Engineer: How does a nanobody grip exposed strands where aromatic and aliphatic side chains lie beside charged ones? That is the problem posed by this FeS cluster biogenesis domain-containing protein from Eubacteriaceae bacterium.

The target is: MNINISQQTNDYLKKKNINCLTLNMVIAGSGDLSGCAIPQVNYEEPSDKNRYYHTLVNNINVFIHKSAIEDDIKLEFVLRKFLFYTYVDVEGIKIL

The starting nanobody is: QVKLEESGGGSVQTGGSLRLTCAASGRTFITIATGWFRQAPGKEREFVSGISWSGDSTGYADSVKGRFTISRDNAKNTVDLQMNSLKPEDTAIYYCAAHVKTLSGGRYYLENYWGQGTQVTVSS

Folding the sequences together gives this model.
């Protein structure tokens, strides 16, 4: 498993005093479509940690939901912006 | 496809209040942020207010700060704009817009969707 945090994301996390990235796979849409999961990042430690892979990357606690993990996975956390809102997203998750 | 529907528009007198609702529906998406925009006749569309899906981040145009409040209901997948102390200058078509992540063909995409708009008219 290869987990990277982009330089822009690291700088943002330090500026905001955020020390955690949690990657969840959430059910898509308001109607909850069966079998569809979309990666979503938040900044809180999960309560059910046994469902996550945990590691430190640049002093950031990174939790990856086990459902997102496949052999030879390469993830990168990146910074994105939309209007008033800056957020951390992830790249490298594939659905086969 | 993601569909946005606005509701709650109408006519009020100066000083009145209205509450707009944006409802998102569709398949294979999650909402990252939702915003309200408005366009008066002969003017450029302008940002009014926005909220992240978590509710932790909000934004307001200077012209509406203190008068408008944006909120979200994750269970209903709706975003509301409470508009108080309305002025004739607030007269416009109000559009909902959403920044979403979708799944298509085994890949994730960032996309923006727009509603059809709802008219708000504030009379003197």
């Amino acid at each position: 498993m290869n987990i990277n945090i982009s330089q822009q994301t690291n700088d943002y996390l330090k500026k905001k005093n955020i020390n955690c990235l949690t990657l969840n796979m959430v059910i898509a849409g308001s109607g909850d479509l069966s079998g569809c999961a979309i990666p979503q990042v938040n900044y809180e430690e999960p309560s059910d940690k046994n469902r996550y892979y945990h590691t430190l990357v640049n002093n950031i606690n990174v939790f990856i939901h086990k459902s997102a993990i496949e052999d030879d996975i390469k993830l990168e956390f990146v910074l994105r912006k939309f209007l008033f809102y800056t957020y951390v997203d992830v790249e490298g998750i594939k659905i086969l | 496809q993601v569909k946005l529907e606005e509701s709650g528009g109408g006519s009020v007198q100066t000083g009145g209040s209205l509450r707009l609702t944006c409802a998102a529906s569709g398949r294979t998406f999650i909402t990252i942020a939702t915003g309200w925009f408005r366009q008066a006749p002969g003017k450029e569309r302008e940002f009014v207010s926005g909220i992240s899906w978590s509710g932790d981040s909000t934004g307001y145009a200077d012209s509406v700060k203190g008068r408008f409040t944006i909120s979200r209901d994750n269970a209903k997948n709706t975003v509301d704009l409470q508009m108080n102390s309305l002025k004739p200058e607030d007269t416009a078509i109000y559009y909902c817009a959403a920044h979403v992540k979708t799944l298509s063909g085994g890949r994730y995409y960032l996309e923006n969707y727009w509603g059809q708009g709802t008219q708000v008219t504030v009379s003197s």

Analyst: Every structure here is modelled, and every verdict on binding is a prediction from that model, not a measurement. Numbering runs sequentially along each chain, with no antibody scheme. Residues are the binder's unless marked as the target's.

Engineer: What does R27L+K101Q do?

Analyst: R27 in CDR1 touches target L33. K101 in CDR3 lies against target I38, hydrogen-bonds to the backbone of target P39 and forms a salt bridge with target D89. The variant is much less likely to bind, by the model. No reliable pose emerges, though losing the charge pair is a plausible cause.

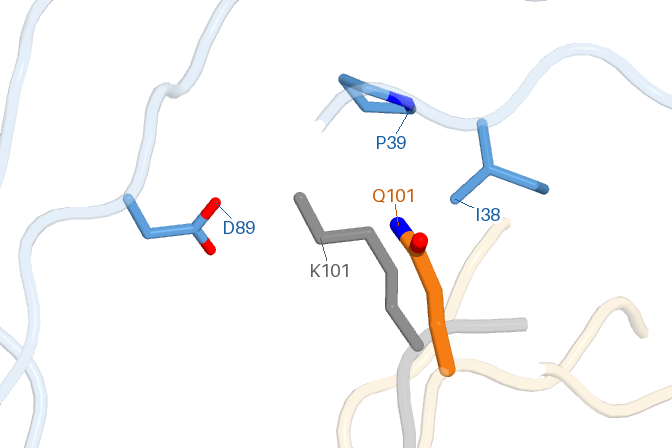
K101Q beside target I38, P39 and D89, with the old side chain gray, the new one orange and target residues blue. Here and below, any dashes link polar atoms that lie close in one sampled model; the discussion ignores those that don't recur across predictions.

Engineer: And G50W+Y108W?

Analyst: G50 in CDR2 grazes target F84. Y108 in CDR3 contacts target I38, P39, I93 and I95 and hydrogen-bonds to the backbone of target A37. The modelled interaction gets far weaker. W50 meets target Y85 and W108 meets target L33, I38 and I95, but the pose shifts and F29 loses its backbone hydrogen bond. The added bulk probably displaces the binder.

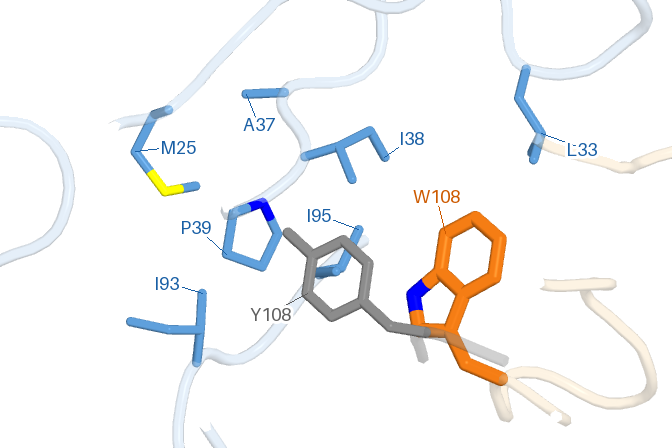
Y108W among target L33, A37, I38, P39, I93 and I95.

Engineer: What about F29T+H99E?

Analyst: F29 rests on target G29, with a hydrogen bond between their backbones. H99 sits against target F82 and Y87, hydrogen-bonding to the latter. The pair is predicted to be strongly deleterious, leaving no dependable pose. A carboxylate may suit that aromatic patch poorly, but either mutation could be responsible.

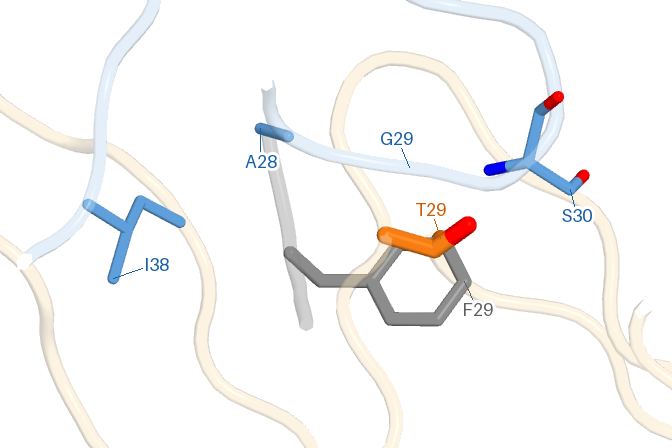
F29T, overlaid on the earlier pose, near target A28, G29, S30 and I38.

Engineer: How does T31I+K101R fare?

Analyst: T31 has no steady contact, while K101 pairs with target D89. The change is predicted to be neutral, so the starting design remains the incumbent. I31 finds no partner either. R101 keeps the salt bridge but approaches target R80, whose like charge may offset any gain.

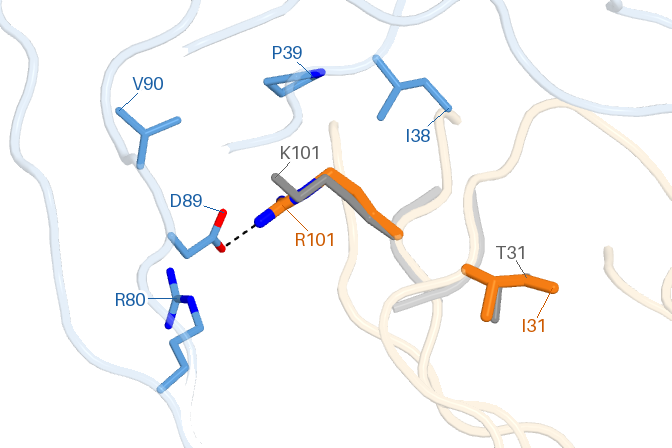
T31I+K101R with target I38, P39, R80 and D89.

Engineer: What happens with F29L+I32N?

Analyst: F29 meets target G29, and I32 lies against target Y85 and Y87. This is expected to be a far weaker binder. With no trustworthy pose, one can only suspect that a polar amide replaces isoleucine poorly, or that leucine unsettles CDR1.

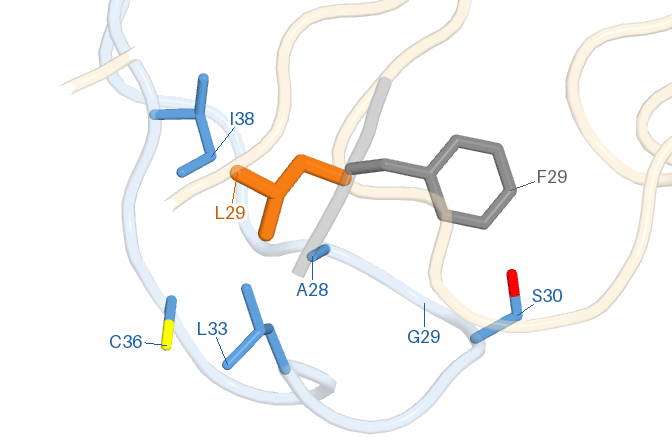
F29L near target A28, G29, L33, C36 and I38.

Engineer: And G35F+S57I?

Analyst: G35 has no steady contact, and S57 touches target Y85. The modelled interaction gets stronger, making this the incumbent. F35 reaches target F82, L83 and Y85, and framework F37 gains target F84, while I57 has no lasting partner. The new ring probably fills space against this hydrophobic stretch, although its effect is not isolated.

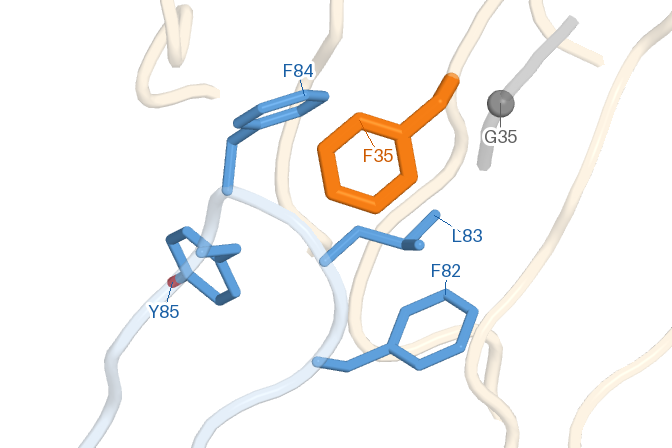
G35F with target F82, L83, F84 and Y85.

Engineer: What does K101S+N112D do on that background?

Analyst: K101 holds the salt bridge to target D89, and N112 touches target F82. By the model, binding becomes much less likely, and no credible pose remains. Serine cannot supply the charge pair, and aspartate puts a charge near a ring, so both could contribute.

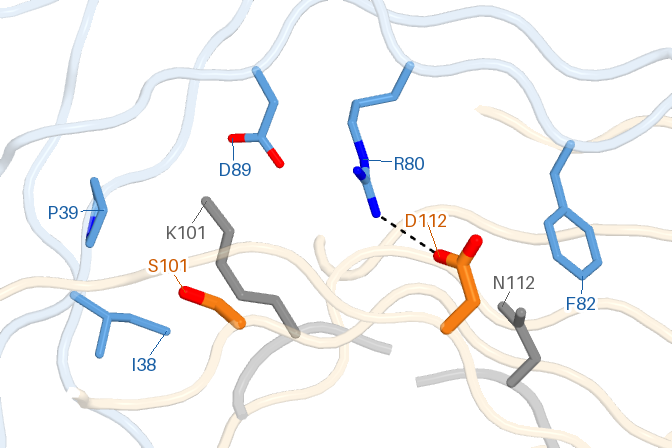
K101S+N112D with target I38, P39, R80, F82 and D89.

Engineer: How about I30V+L110I?

Analyst: I30 contacts target V26, I38 and Q40, and L110 leans on target R80. The variant is expected to be a weaker binder. V30 trades target Q40 for target A28, and I110 only brushes target Y87 and D89. Side-chain length and branching seem to matter even when the chemistry is conserved.

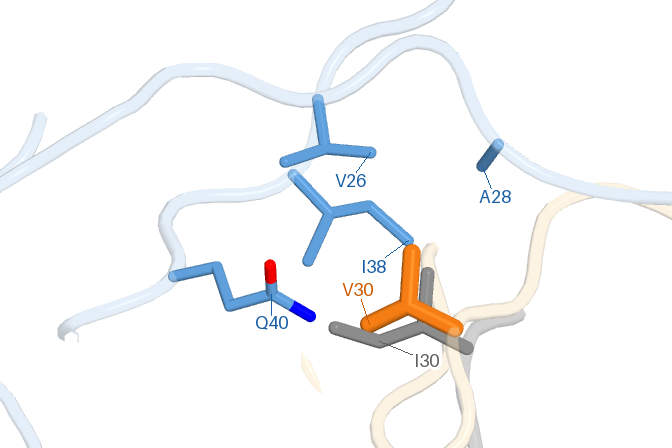
I30V beside target V26, A28, I38 and Q40.

Engineer: And F35G+N112D?

Analyst: F35 covers target F82, L83 and Y85, and N112 also meets target F82. The pair is predicted to be deleterious. G35 merely grazes target F84 while D112 keeps its contact, which points to the missing ring. Since D112 allows a pose here, K101S looks the likelier cause of the earlier collapse.

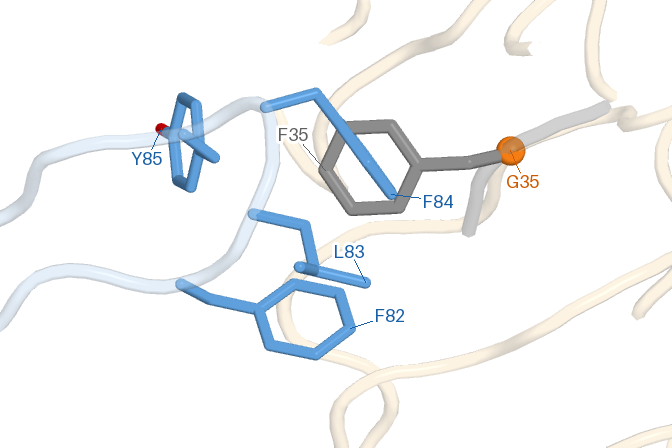
F35G beside target F82, L83, F84 and Y85.

Engineer: What comes of I57W+Y108L?

Analyst: I57 lacks a steady partner. Y108 lies on the aliphatic patch around target I38 and bonds to the backbone of target A37. The result is expected to be a stronger binder and becomes the incumbent. W57 contacts target F84 and Y85, and neighbouring D56 gains a hydrogen bond to target Y85. L108 keeps target I38, P39 and I95 without the backbone bond. Better CDR2 packing may outweigh that loss.

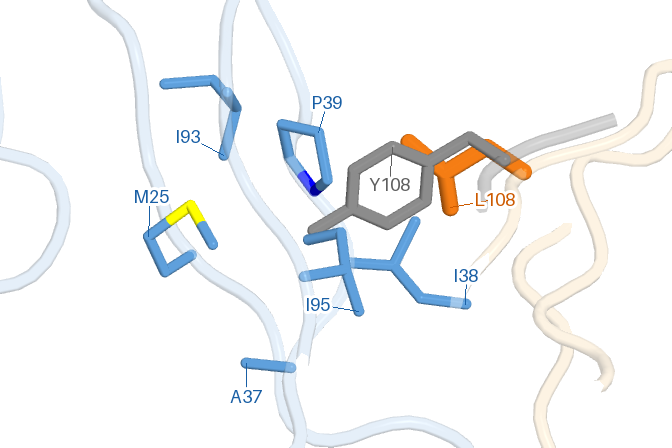
Y108L among target A37, I38, P39, I93 and I95.

Engineer: What about H99Y+L108M?

Analyst: H99 engages target F82 and Y87, and L108 touches target I38, P39 and I95. The modelled interaction gets much weaker. Both replacements keep those partners, including the hydrogen bond to target Y87, and only L103 loses target I38. The contacts do not explain so large a drop.

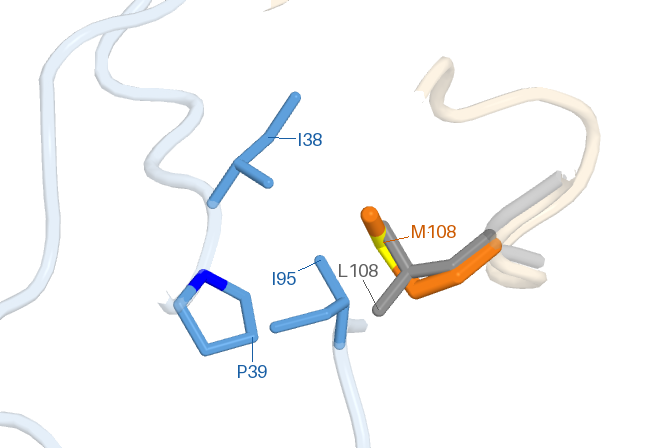
L108M with target I38, P39 and I95.

Engineer: And T28N+S54L?

Analyst: T28 skims target A28 and I38, while S54 hydrogen-bonds to target Y85. The pair is predicted to be beneficial, and both mutations carry forward. N28 still makes only glancing contacts, L54 settles against target N42, and L103 gains target C36. The added packing may help, but neither mutation can take sole credit.

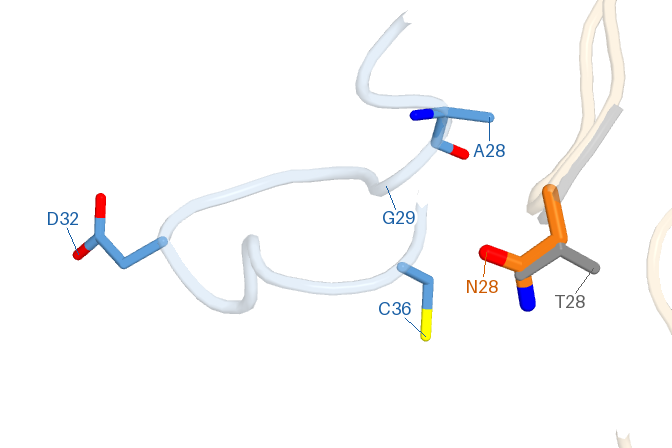
T28N near target A28, G29, D32 and C36.

Engineer: How does I32L+L103F compare?

Analyst: I32 touches target Y85 and Y87, and L103 touches target C36, I38 and I95. Predicted binding is essentially unchanged, so the incumbent stays. F103 keeps the same partners, L32 loses target Y85, and N28 gains a hydrogen bond to the backbone of target C36. Gains and losses may cancel.

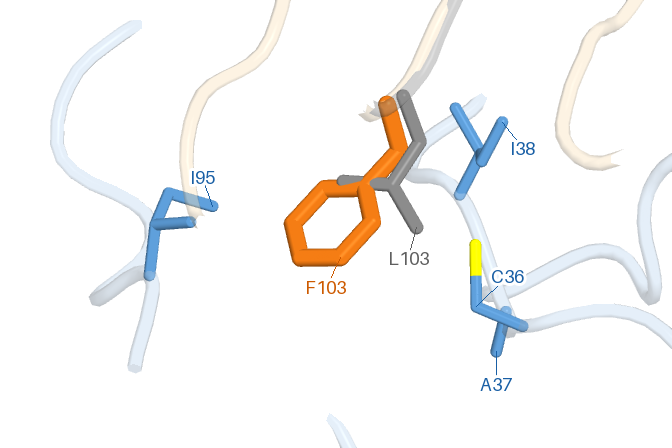
L103F with target C36, A37, I38 and I95.

Engineer: What does I30Y+W57Q do?

Analyst: I30 rests on target I38 and Q40, and W57 on target F84 and Y85. The variant is less likely to bind, by the model. Y30 hydrogen-bonds to target Q40, and Q57 to target Y12 and the backbone of target T86, but their contacts with target I38 and F84 disappear. The polar bonds apparently do not repay the lost hydrophobic packing.

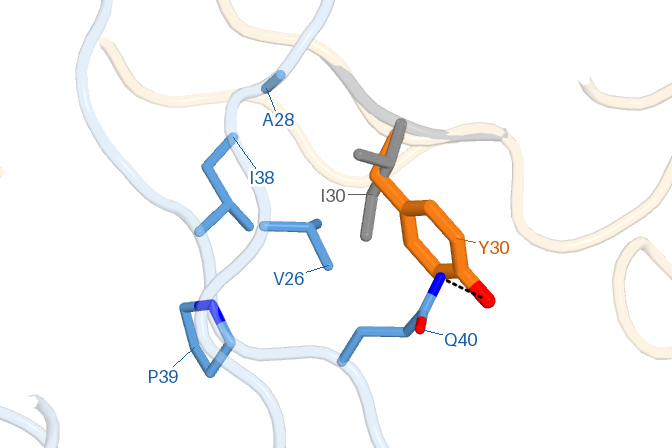
I30Y beside target V26, A28, I38, P39 and Q40.

Engineer: And G106W+N112L?

Analyst: G106 just reaches target I95, and N112 touches target F82. The pair is predicted to be neutral and is not kept. W106 spreads over target D32, L33, C36 and L96, and L112 retains target F82. Losses elsewhere, including the bond from D56 to target Y85, may offset the extra surface.

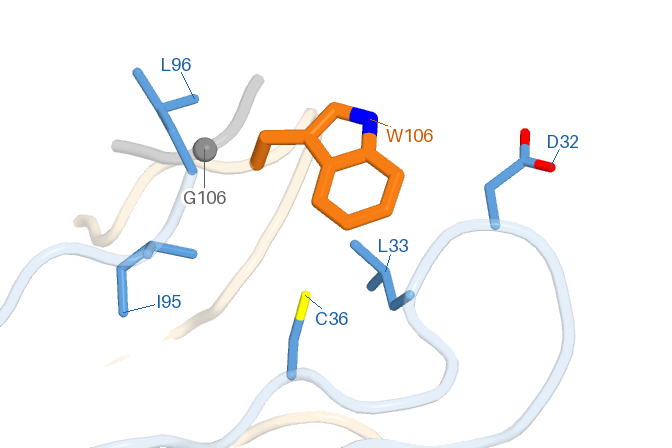
G106W with target D32, L33, C36, I95 and L96.

Engineer: What happens with I32D+K101R?

Analyst: I32 lies against target Y85 and Y87, and K101 engages target I38, P39 and D89. This is expected to be a much weaker binder. R101 keeps both polar interactions but leaves target I38, and D32 hardly reaches the tyrosines. Because K101R appeared in a neutral variant, aspartate at this aromatic patch is the likelier problem.

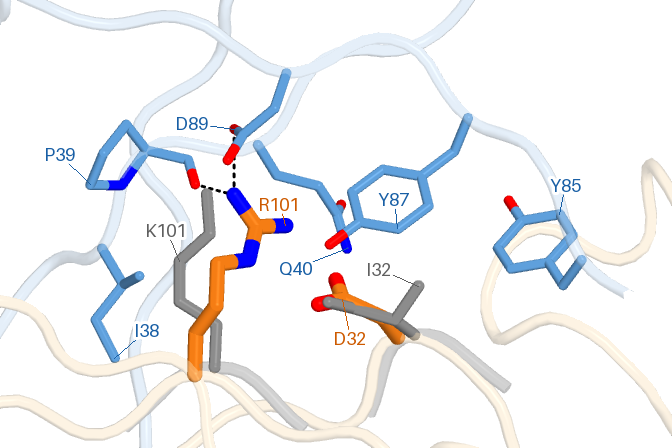
I32D+K101R with target I38, P39, Y85, Y87 and D89.

Engineer: How about F29Y+S52Q?

Analyst: In the incumbent, F29 only brushes target A28 and I38, and S52 touches target Y85. The change is predicted to be strongly deleterious. Y29 stays peripheral. Q52 hydrogen-bonds to target Y85, but D56 loses its own bond there, L54 loses target N42 and F35 loses target L83. The longer glutamine may disturb CDR2, though an effect of Y29 cannot be excluded.

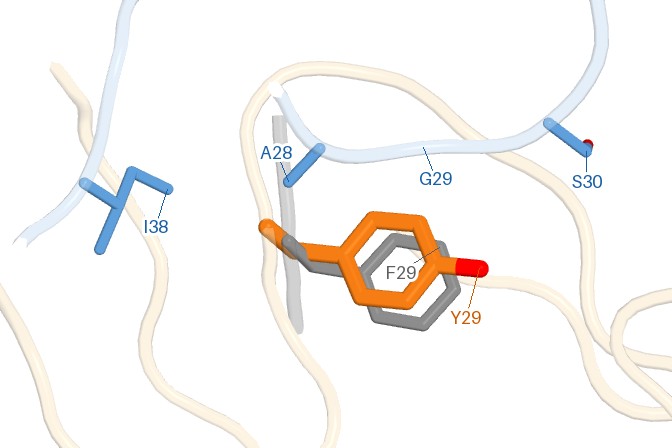
F29Y near target A28, G29, S30 and I38.

Engineer: Which design comes out best overall?

Analyst: It carries T28N+G35F+S54L+S57W+Y108L relative to the start. It is expected to be a far stronger binder, and its interface is modelled with confidence.

Its sequence is: QVKLEESGGGSVQTGGSLRLTCAASGRNFITIATFWFRQAPGKEREFVSGISWLGDWTGYADSVKGRFTISRDNAKNTVDLQMNSLKPEDTAIYYCAAHVKTLSGGRLYLENYWGQGTQVTVSS

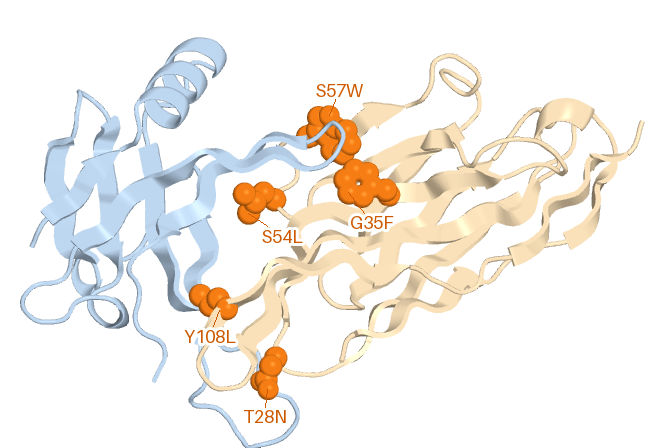
The final complex, with the target pale blue, the binder pale orange and side chains that differ from the start as orange spheres.

Engineer: So what does this target want from a binder?

Analyst: The predictions favor hydrophobic cover for two patches. Target F82, L83, F84, Y85 and Y87 take rings at binder positions 35 and 57, supported by aliphatic I32, hydrogen-bonding H99 and framework F37 and F47. The patch around target I38, P39 and I95 takes nonpolar side chains at 30, 103 and 108, where leucine suffices for the last two. A positive charge at 101 pairs with target D89, while small S52 and D56 meet target Y85 and L54 reaches target N42.

They disfavor removing that charge, making position 32 polar, trading packing for hydrogen bonds at 30 and 57, and placing tryptophans at both 50 and 108. Every variant that replaces F29 or H99 is also predicted to bind far more weakly. Because the mutations come in pairs, these single-position preferences remain inferences.